We start with a 69-residue minibinder that lies against a largely helical surface of its target, a SWIM-type domain-containing protein. Every structure and binding outcome I describe comes from computational prediction, not from measurement.

Here is the target: MEISLELASQHFSKYAIAELLHYLNRSKWEQKYNKHQLKVELWAVGIWVREAGIISYQDLACFIRETTLLKASGLRVEKRLPNLFLVQGVQKSKYAVVRQNNHFRCECMLYQCRDNRLRTELPQLFEALNRKIFCHHTVAAYLSSKNQ

And here is the starting binder: NDDDWDSEFAESIANAIERSGSPRRVRRYVVKLSGDDKLLKSLAKELKRRGLTKELAEFKAVIAALKKQ

Folding the sequences together gives this model.
């Protein structure tokens, strides 16, 4: 049985799909890329990407971890309390990250979107992510907390 | 909750390095992560575990270069 759902655009833009295919070393992505008909479907075994085929949830999880880590590197983190971190955002903004029961939570929209959709719409990806919700701000806080 | 994050990130980075076969990919990650000694150690361990000897050599070369700065 095929089940198809459209994923949030912030995770599956044409640019994001191109980076994913490069991450997976699938060198034919340019020839299969159709900017008028980008389509991503959720299947039992992975995401189906038009022109590229099936990408496993494990590979997608690895890509999400890597890109999130790269975005997190270099962000300034200010530890205000043992369980409260202020993480650099765009321009002069800062995002509050709270550590609770050894889990980091962020107030930003990306974290809230992932928290909402992974649990309810993307359970197989959630399992591939070891049931962890994160954004670049929570990863930055984590890296800061373990390094002092 | 620190128990698996380093290993998960190291695995994802090692996957990208292995699939690319590019020493430049190794340099990018080492430079970007130069402030996180624990994660860098996890990555080196994963590269060694996979037998990625050229990539591990480049990893060590970049680390040595960064120490000169």
């Amino acid at each position: 049985m095929e089940i198809s759902l459209e994923l949030a655009s912030q995770h599956f833009s044409k640019y994001a799909i191109a980076e994913l295919l490069h991450y997976l070393n699938r060198s034919k992505w340019e020839q299969k890329y159709n900017k008028h008909q980008l389509k991503v479907e959720l299947w039992a075994v992975g995401i189906w990407v038009r022109e590229a085929g099936i990408i496993s949830y494990q590979d997608l999880a690895c890509f999400i971890r890597e890109t999130t880590l790269l975005k997190a590197s270099g962000l300034r983190v200010e530890k205000r309390l043992p369980n409260l971190f202020l993480v650099q955002g765009v321009q002069k903004s800062k995002y509050a990250v709270v550590r609770q029961n050894n889990h980091f939570r962020c107030e930003c929209m990306l974290y809230q979107c992932r928290d909402n959709r992974l649990r309810t719409e993307l359970p197989q990806l959630f399992e591939a992510l070891n049931r962890k919700i994160f954004c670049h701000h929570t990863v930055a806080a984590y890296l800061s907390s373990k390094n002092q | 909750n620190d128990d698996d994050w380093d290993s998960e990130f190291a695995e994802s980075i090692a996957n990208a390095i292995e699939r690319s076969g590019s020493p430049r990919r190794v340099r990018r990650y080492v430079v970007k992560l130069s402030g996180d000694d624990k994660l860098l150690k996890s990555l080196a361990k994963e590269l060694k575990r996979r037998g990625l000897t050229k990539e591990l050599a480049e990893f060590k070369a970049v680390i040595a270069a960064l120490k000169k700065q």

The binder's first helix supplies most of the interface, from Trp5 against the target's Phe134 and Tyr142 to Arg19 paired with the target's Asp59. In between, side chains from all three binder helices gather around the target's Leu69.

Let's talk about Gly35 to Asn, in the loop after helix 2, where the glycine only grazes the target's Asn147. It makes little difference to predicted binding. The asparagine is no more engaged than the glycine, so we keep the starting design.

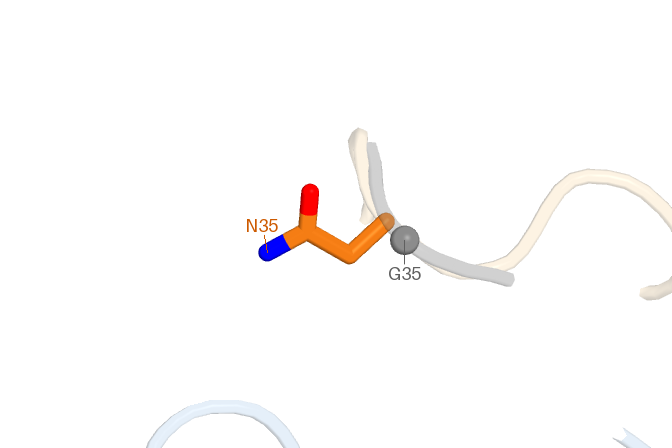
Gly35 to Asn, with the old residue gray and the new one orange; target residues, blue elsewhere, are too distant to be drawn. Only one of the repeated predictions is pictured each time, with dashes for its possible hydrogen bonds; the description keeps to bonds found in a majority of the models.

Next come Ser12 to Phe and Lys32 to Ser. Ser12, in helix 1, rests on the target's Cys62 and hydrogen-bonds to its backbone, while Lys32, in helix 2, lies against the target's Leu70. Relative to the best design so far, predicted binding deteriorates. The mutant cannot be placed reliably on the target, and we cannot divide the blame.

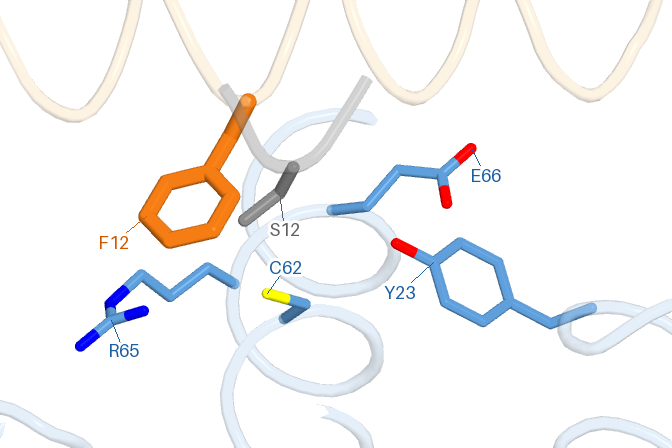
Ser12 to Phe, with the target's Tyr23, Cys62, Arg65 and Glu66.

Now pair Ser12 to Gln with Ile13 to Pro, replacing residues that touch the target's Cys62 and Leu69, respectively. The prediction marks this pair as affinity-reducing, and no trustworthy complex emerges. Proline lacks the backbone hydrogen a helix needs and may distort helix 1, though it is not tested alone.

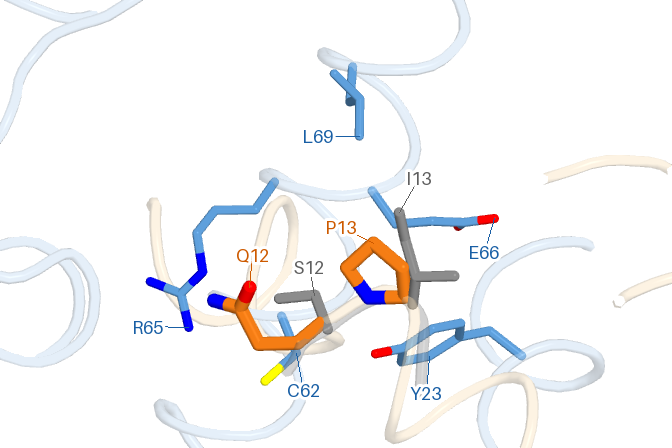
Ser12 to Gln and Ile13 to Pro, overlaid on the earlier pose near the target's Cys62 and Leu69.

Another mutant combines Trp5 to Glu with Ser12 to Phe. The serine sits on the target's Cys62, and the tryptophan nestles among its Lys132, Phe134, Val139 and Tyr142. In this mutant, the modelled interaction is weakened. Its geometry is uncertain, but a charged glutamate would seem a poor match for that largely nonpolar patch.

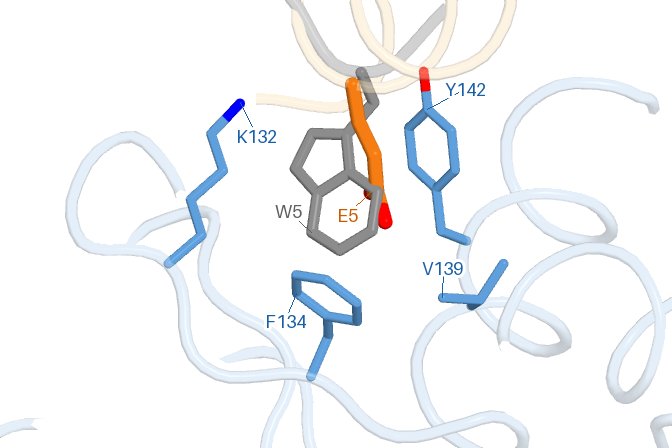
Trp5 to Glu in the double mutant, overlaid on the earlier pose beside the target's Phe134, Val139 and Tyr142.

Over in helix 3, Leu39 to Asp replaces a side chain that leans on the target's Leu69. I'd call this a predicted loser for binding. There is no dependable pose to inspect, but burying a carboxylate against leucine would probably cost it water without offering a polar partner.

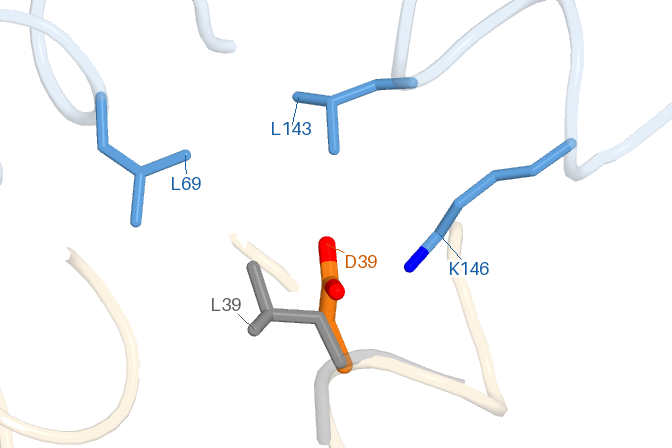
Leu39 to Asp, overlaid on the earlier pose with the target's Leu69, Leu143 and Lys146.

What about Trp5 to Glu alone, removing the ring from the patch around the target's Phe134? For this mutant, binding is expected to deteriorate. Again the binder finds no convincing placement. This single mutation is enough to do harm, which suggests that the broad aromatic surface is an anchor.

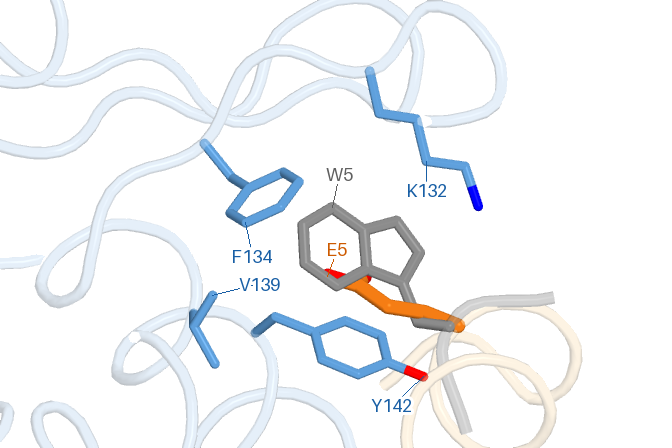
Trp5 to Glu, overlaid on the earlier pose with the target's Lys132, Phe134, Val139 and Tyr142.

Glu8 to Asp shortens a helix 1 side chain that touches the target's Arg65, hydrogen-bonds to Asn130 and forms a salt bridge with Lys132. It leaves computed binding about where it was. Aspartate keeps both polar links, which may be why length matters little. It lets go of Arg65, while the binder's Asn15 meets the target's Cys62. The mutation is not carried forward.

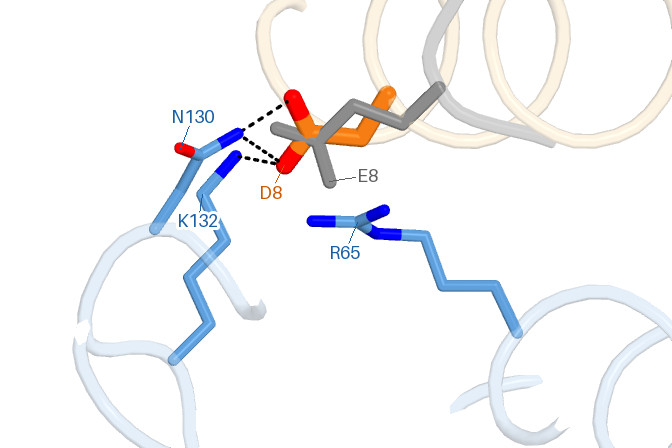
Glu8 to Asp, with the target's Arg65, Asn130 and Lys132.

Take Ser12 to Gln by itself, at the serine bonded to the backbone of the target's Cys62. Against the best design so far, predicted binding declines. Without a reliable structure I can only infer that a longer side chain crowds this close approach, even when it is polar.

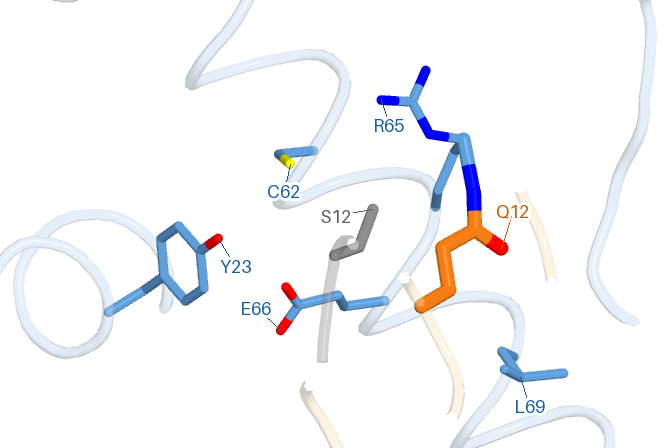
Ser12 to Gln, with the target's Tyr23, Cys62, Arg65 and Glu66.

Asp6 to Trp changes a helix 1 residue that hydrogen-bonds to the target's Tyr142 and pairs with its Lys146. The computed verdict is affinity-reducing, with the bound arrangement left unresolved. Tryptophan cannot supply the negative charge that suits the lysine, and its bulk may also interfere.

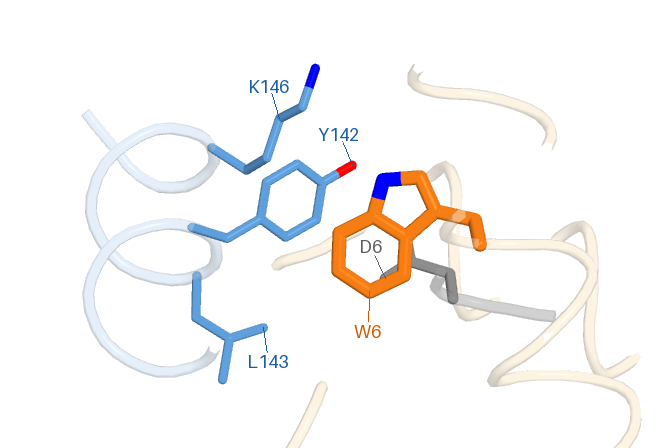
Asp6 to Trp, with the target's Tyr142, Leu143 and Lys146.

Now consider Asn1 to Tyr with Tyr29 to Val. The terminal asparagine just brushes the target's Lys132; Tyr29, in helix 2, lies across the target's Glu66 and Leu70 and hydrogen-bonds to the glutamate. In this mutant, the predicted interaction is roughly preserved. Tyr1 reaches the target's His103, Phe104 and Tyr142. Val29 scarcely meets Glu66, which instead pairs with the binder's Arg25. Gains may be offsetting losses, and we stay with the starting design.

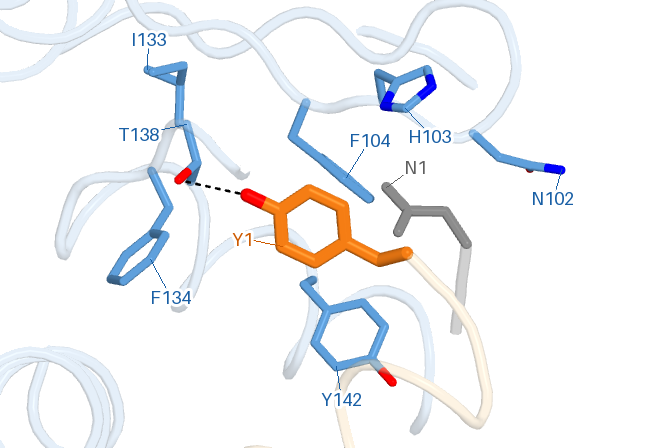
Asn1 to Tyr, with target residues including His103, Phe104 and Tyr142.

Ile13 to Leu comes together with Asp37 to Pro. The isoleucine touches the target's Leu69, while the aspartate, at the start of helix 3, has no lasting target contact. I'd call this pair a big winner for predicted binding, and it becomes the best design so far.

Leu13 touches the target's Glu66 as well as Leu69, whereas Pro37 only skims its Asn147. Elsewhere, the binder's Trp5 reaches the target's Thr138, and Arg25 pairs with the target's Glu66. The target's Lys146 loses its salt bridge to the binder's Asp36, but its backbone gains a hydrogen bond from Lys38. Leucine may fit better and favors a helix more than isoleucine does, and proline can steady a helix's first turn. Neither is tested alone, so the credit stays with the pair.

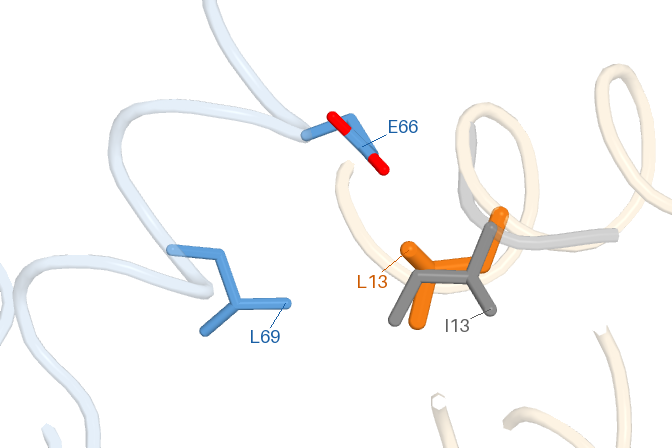
Ile13 to Leu, with the target's Glu66 and Leu69.

On that background, Asp36 to Tyr replaces a loop residue now hydrogen-bonded to the target's Asn147. For this mutant, binding is expected to improve. The ring settles against the target's Ser73, Leu143 and Asn147, and the tyrosine hydrogen-bonds to the backbone of Gly74. The binder's Pro37 and Lys38 also engage Asn147. Tyrosine probably suits this mixed surface by offering both packing and a polar tip. It is carried forward alongside Leu13 and Pro37.

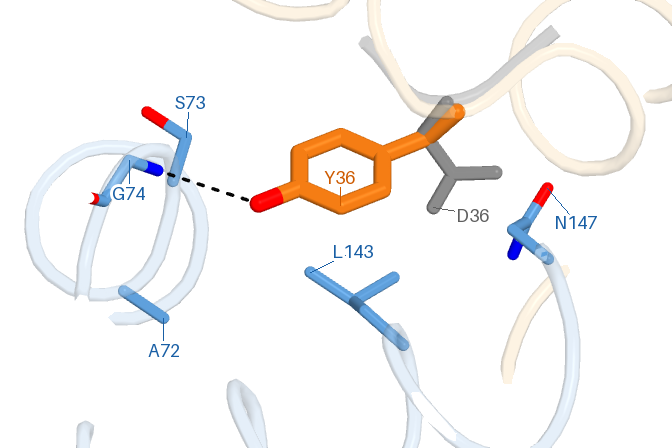
Asp36 to Tyr, with the target's Ser73, Gly74, Leu143 and Asn147.

Let's turn to Asp6 to Gln with Phe9 to Leu. Asp6 holds the target's Tyr142 and Lys146, and Phe9, a helical turn along, spans the target's Arg65, Leu69, Val139 and Tyr142. The pair hurts predicted binding. Gln6 stays on Tyr142 and hydrogen-bonds to the target's Asn147, but the salt bridge is gone, and Leu9 retains only Arg65. Lost charge and lost hydrophobic coverage could both contribute.

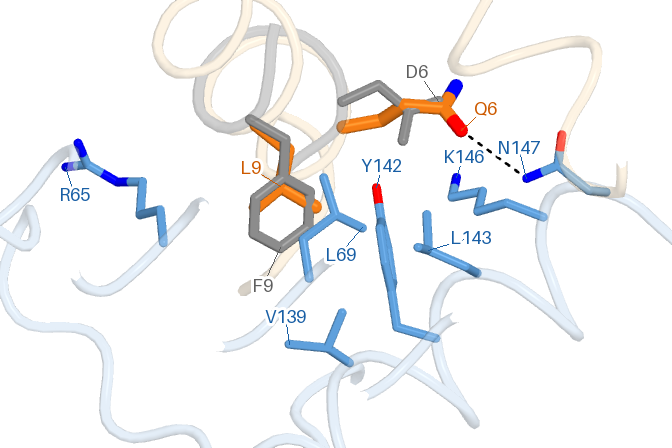
Asp6 to Gln and Phe9 to Leu, with target residues including Arg65, Leu69, Tyr142 and Lys146.

In helix 2, we have Arg28 to Ala and Leu33 to Phe. The arginine hardly reaches the target's Leu70, and the leucine rests on its Leu69. Compared with the best design so far, modelled binding deteriorates. Ala28 has no steady partner, while Phe33 spreads over the target's Leu69, Leu70 and Ser73. Yet the binder's Glu8, Ser12 and Tyr29 lose interactions with the target's Arg65, Tyr23 and Leu70, respectively. The larger ring may nudge the binder out of position, although the alanine could also matter.

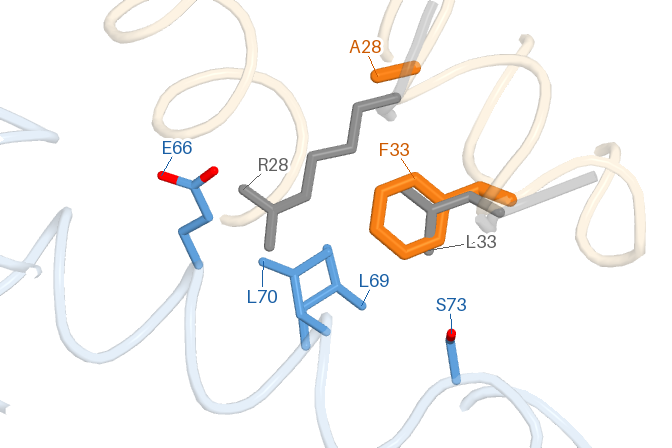
Leu33 to Phe and Arg28 to Ala, with the target's Glu66, Leu69, Leu70 and Ser73.

Trp5 to Glu and Ser12 to Phe now return on the current background. Trp5 occupies its usual patch, and Ser12 touches the target's Cys62 and makes a backbone hydrogen bond to its Tyr23. The prediction labels the pair strongly affinity-reducing. Glu5 forms salt bridges with the target's Arg65 and Lys132 and still touches Tyr142, but abandons Phe134 and Val139. Phe12 lies against the target's Ala61, Cys62 and Arg65, without the bond to Tyr23. Apparently these new contacts cannot repay what is lost.

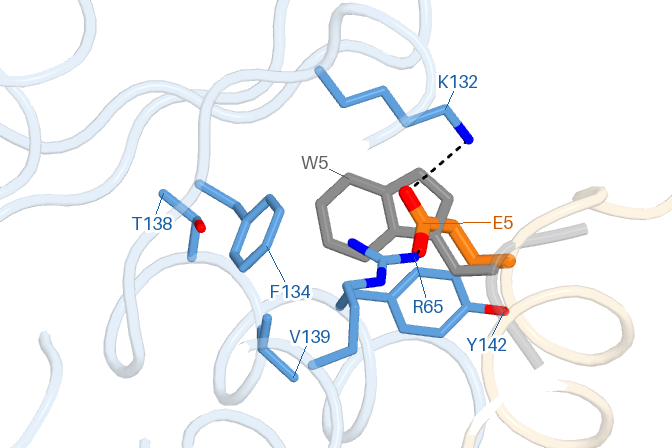
Trp5 to Glu, with target residues including Arg65, Lys132, Phe134 and Tyr142.

Consider Asp3 to Trp with Asp6 to Ser. Asp3, in the opening loop, has no steady partner, while Asp6 engages the target's Tyr142 and Lys146. In this mutant, the computed interaction is greatly weakened. Trp3 finds the target's Phe104, but Ser6 loses the salt bridge and almost leaves Tyr142. Farther off, the binder's Ser12 and Tyr36 lose their hydrogen bonds to the target. I suspect position 6, though the tryptophan may share responsibility.

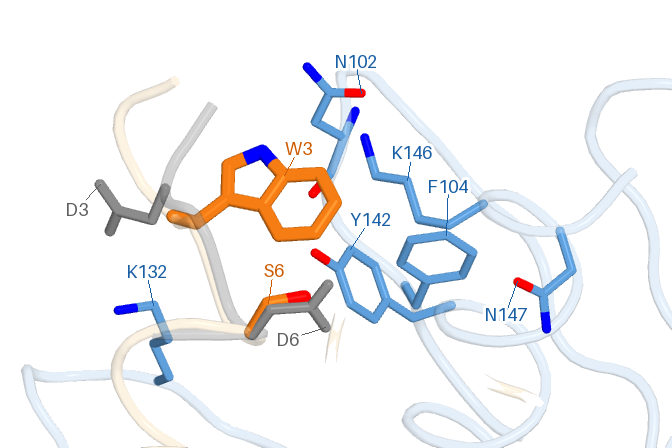
Asp3 to Trp and Asp6 to Ser, with target residues including Phe104, Tyr142 and Lys146.

And Asp6 to Gln alone, putting a neutral amide where the acid meets the target's Tyr142 and Lys146? For this mutant, binding is predicted to deteriorate. Glutamine keeps the packing and backbone hydrogen bond to Tyr142, but loses the side-chain hydrogen bond and the salt bridge. The binder's Ser12, Lys32 and Tyr36 also give up contacts. Every replacement tried here removes the carboxylate and appears in a poorer design, which points to that group as the important feature.

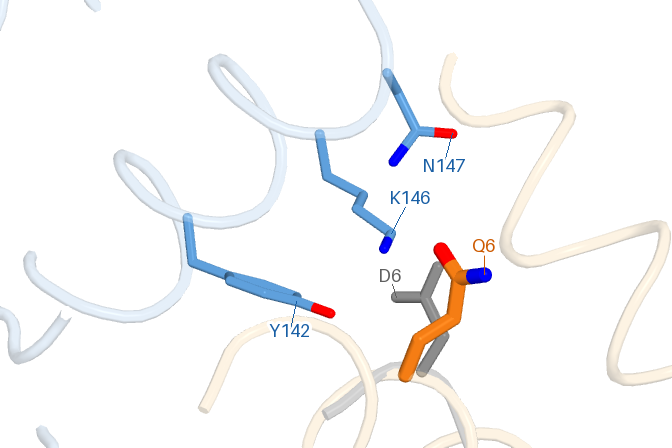
Asp6 to Gln, with the target's Tyr142, Lys146 and Asn147.

The best design overall carries Ile13 to Leu, Asp36 to Tyr and Asp37 to Pro. It is predicted to bind far better than the starting design, with a confidently modelled interface.

Here is its sequence: NDDDWDSEFAESLANAIERSGSPRRVRRYVVKLSGYPKLLKSLAKELKRRGLTKELAEFKAVIAALKKQ

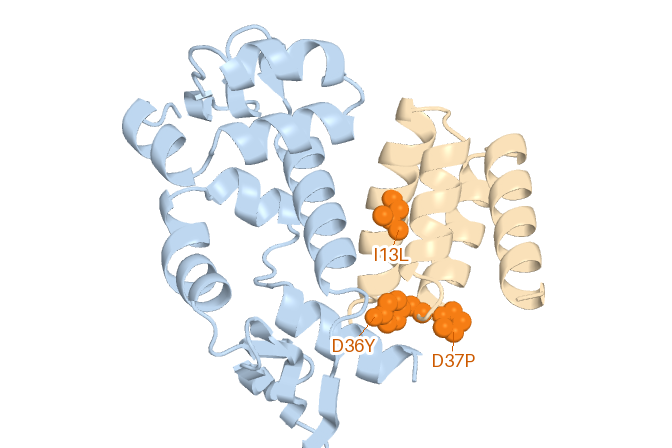
The whole final complex, with the target pale blue, the binder pale orange and the side chains that differ from the start as orange spheres.

So what does this target want? On the binder's first helix, the predictions favor tryptophan at 5 for the patch around the target's Phe134, and aspartate at 6 for its Tyr142 and Lys146. Either acid serves at 8, at least in the starting design, and a small serine suits 12. Around the target's Leu69, they favor hydrophobic side chains: the binder's Phe9, Leu13, Leu33 and Leu39, though only position 39 is tested alone. Leucine at 13 is favored together with proline at 37, and tyrosine at 36 extends the interface toward the target's Gly74 and Leu143.

The predictions argue against acids at 5 or 39, removing the charge at 6, and enlarging residue 12. More tentatively, since these come in pairs, they disfavor leucine at 9, proline at 13 and phenylalanine at 33. Added contacts look most useful when they leave the existing anchors in place.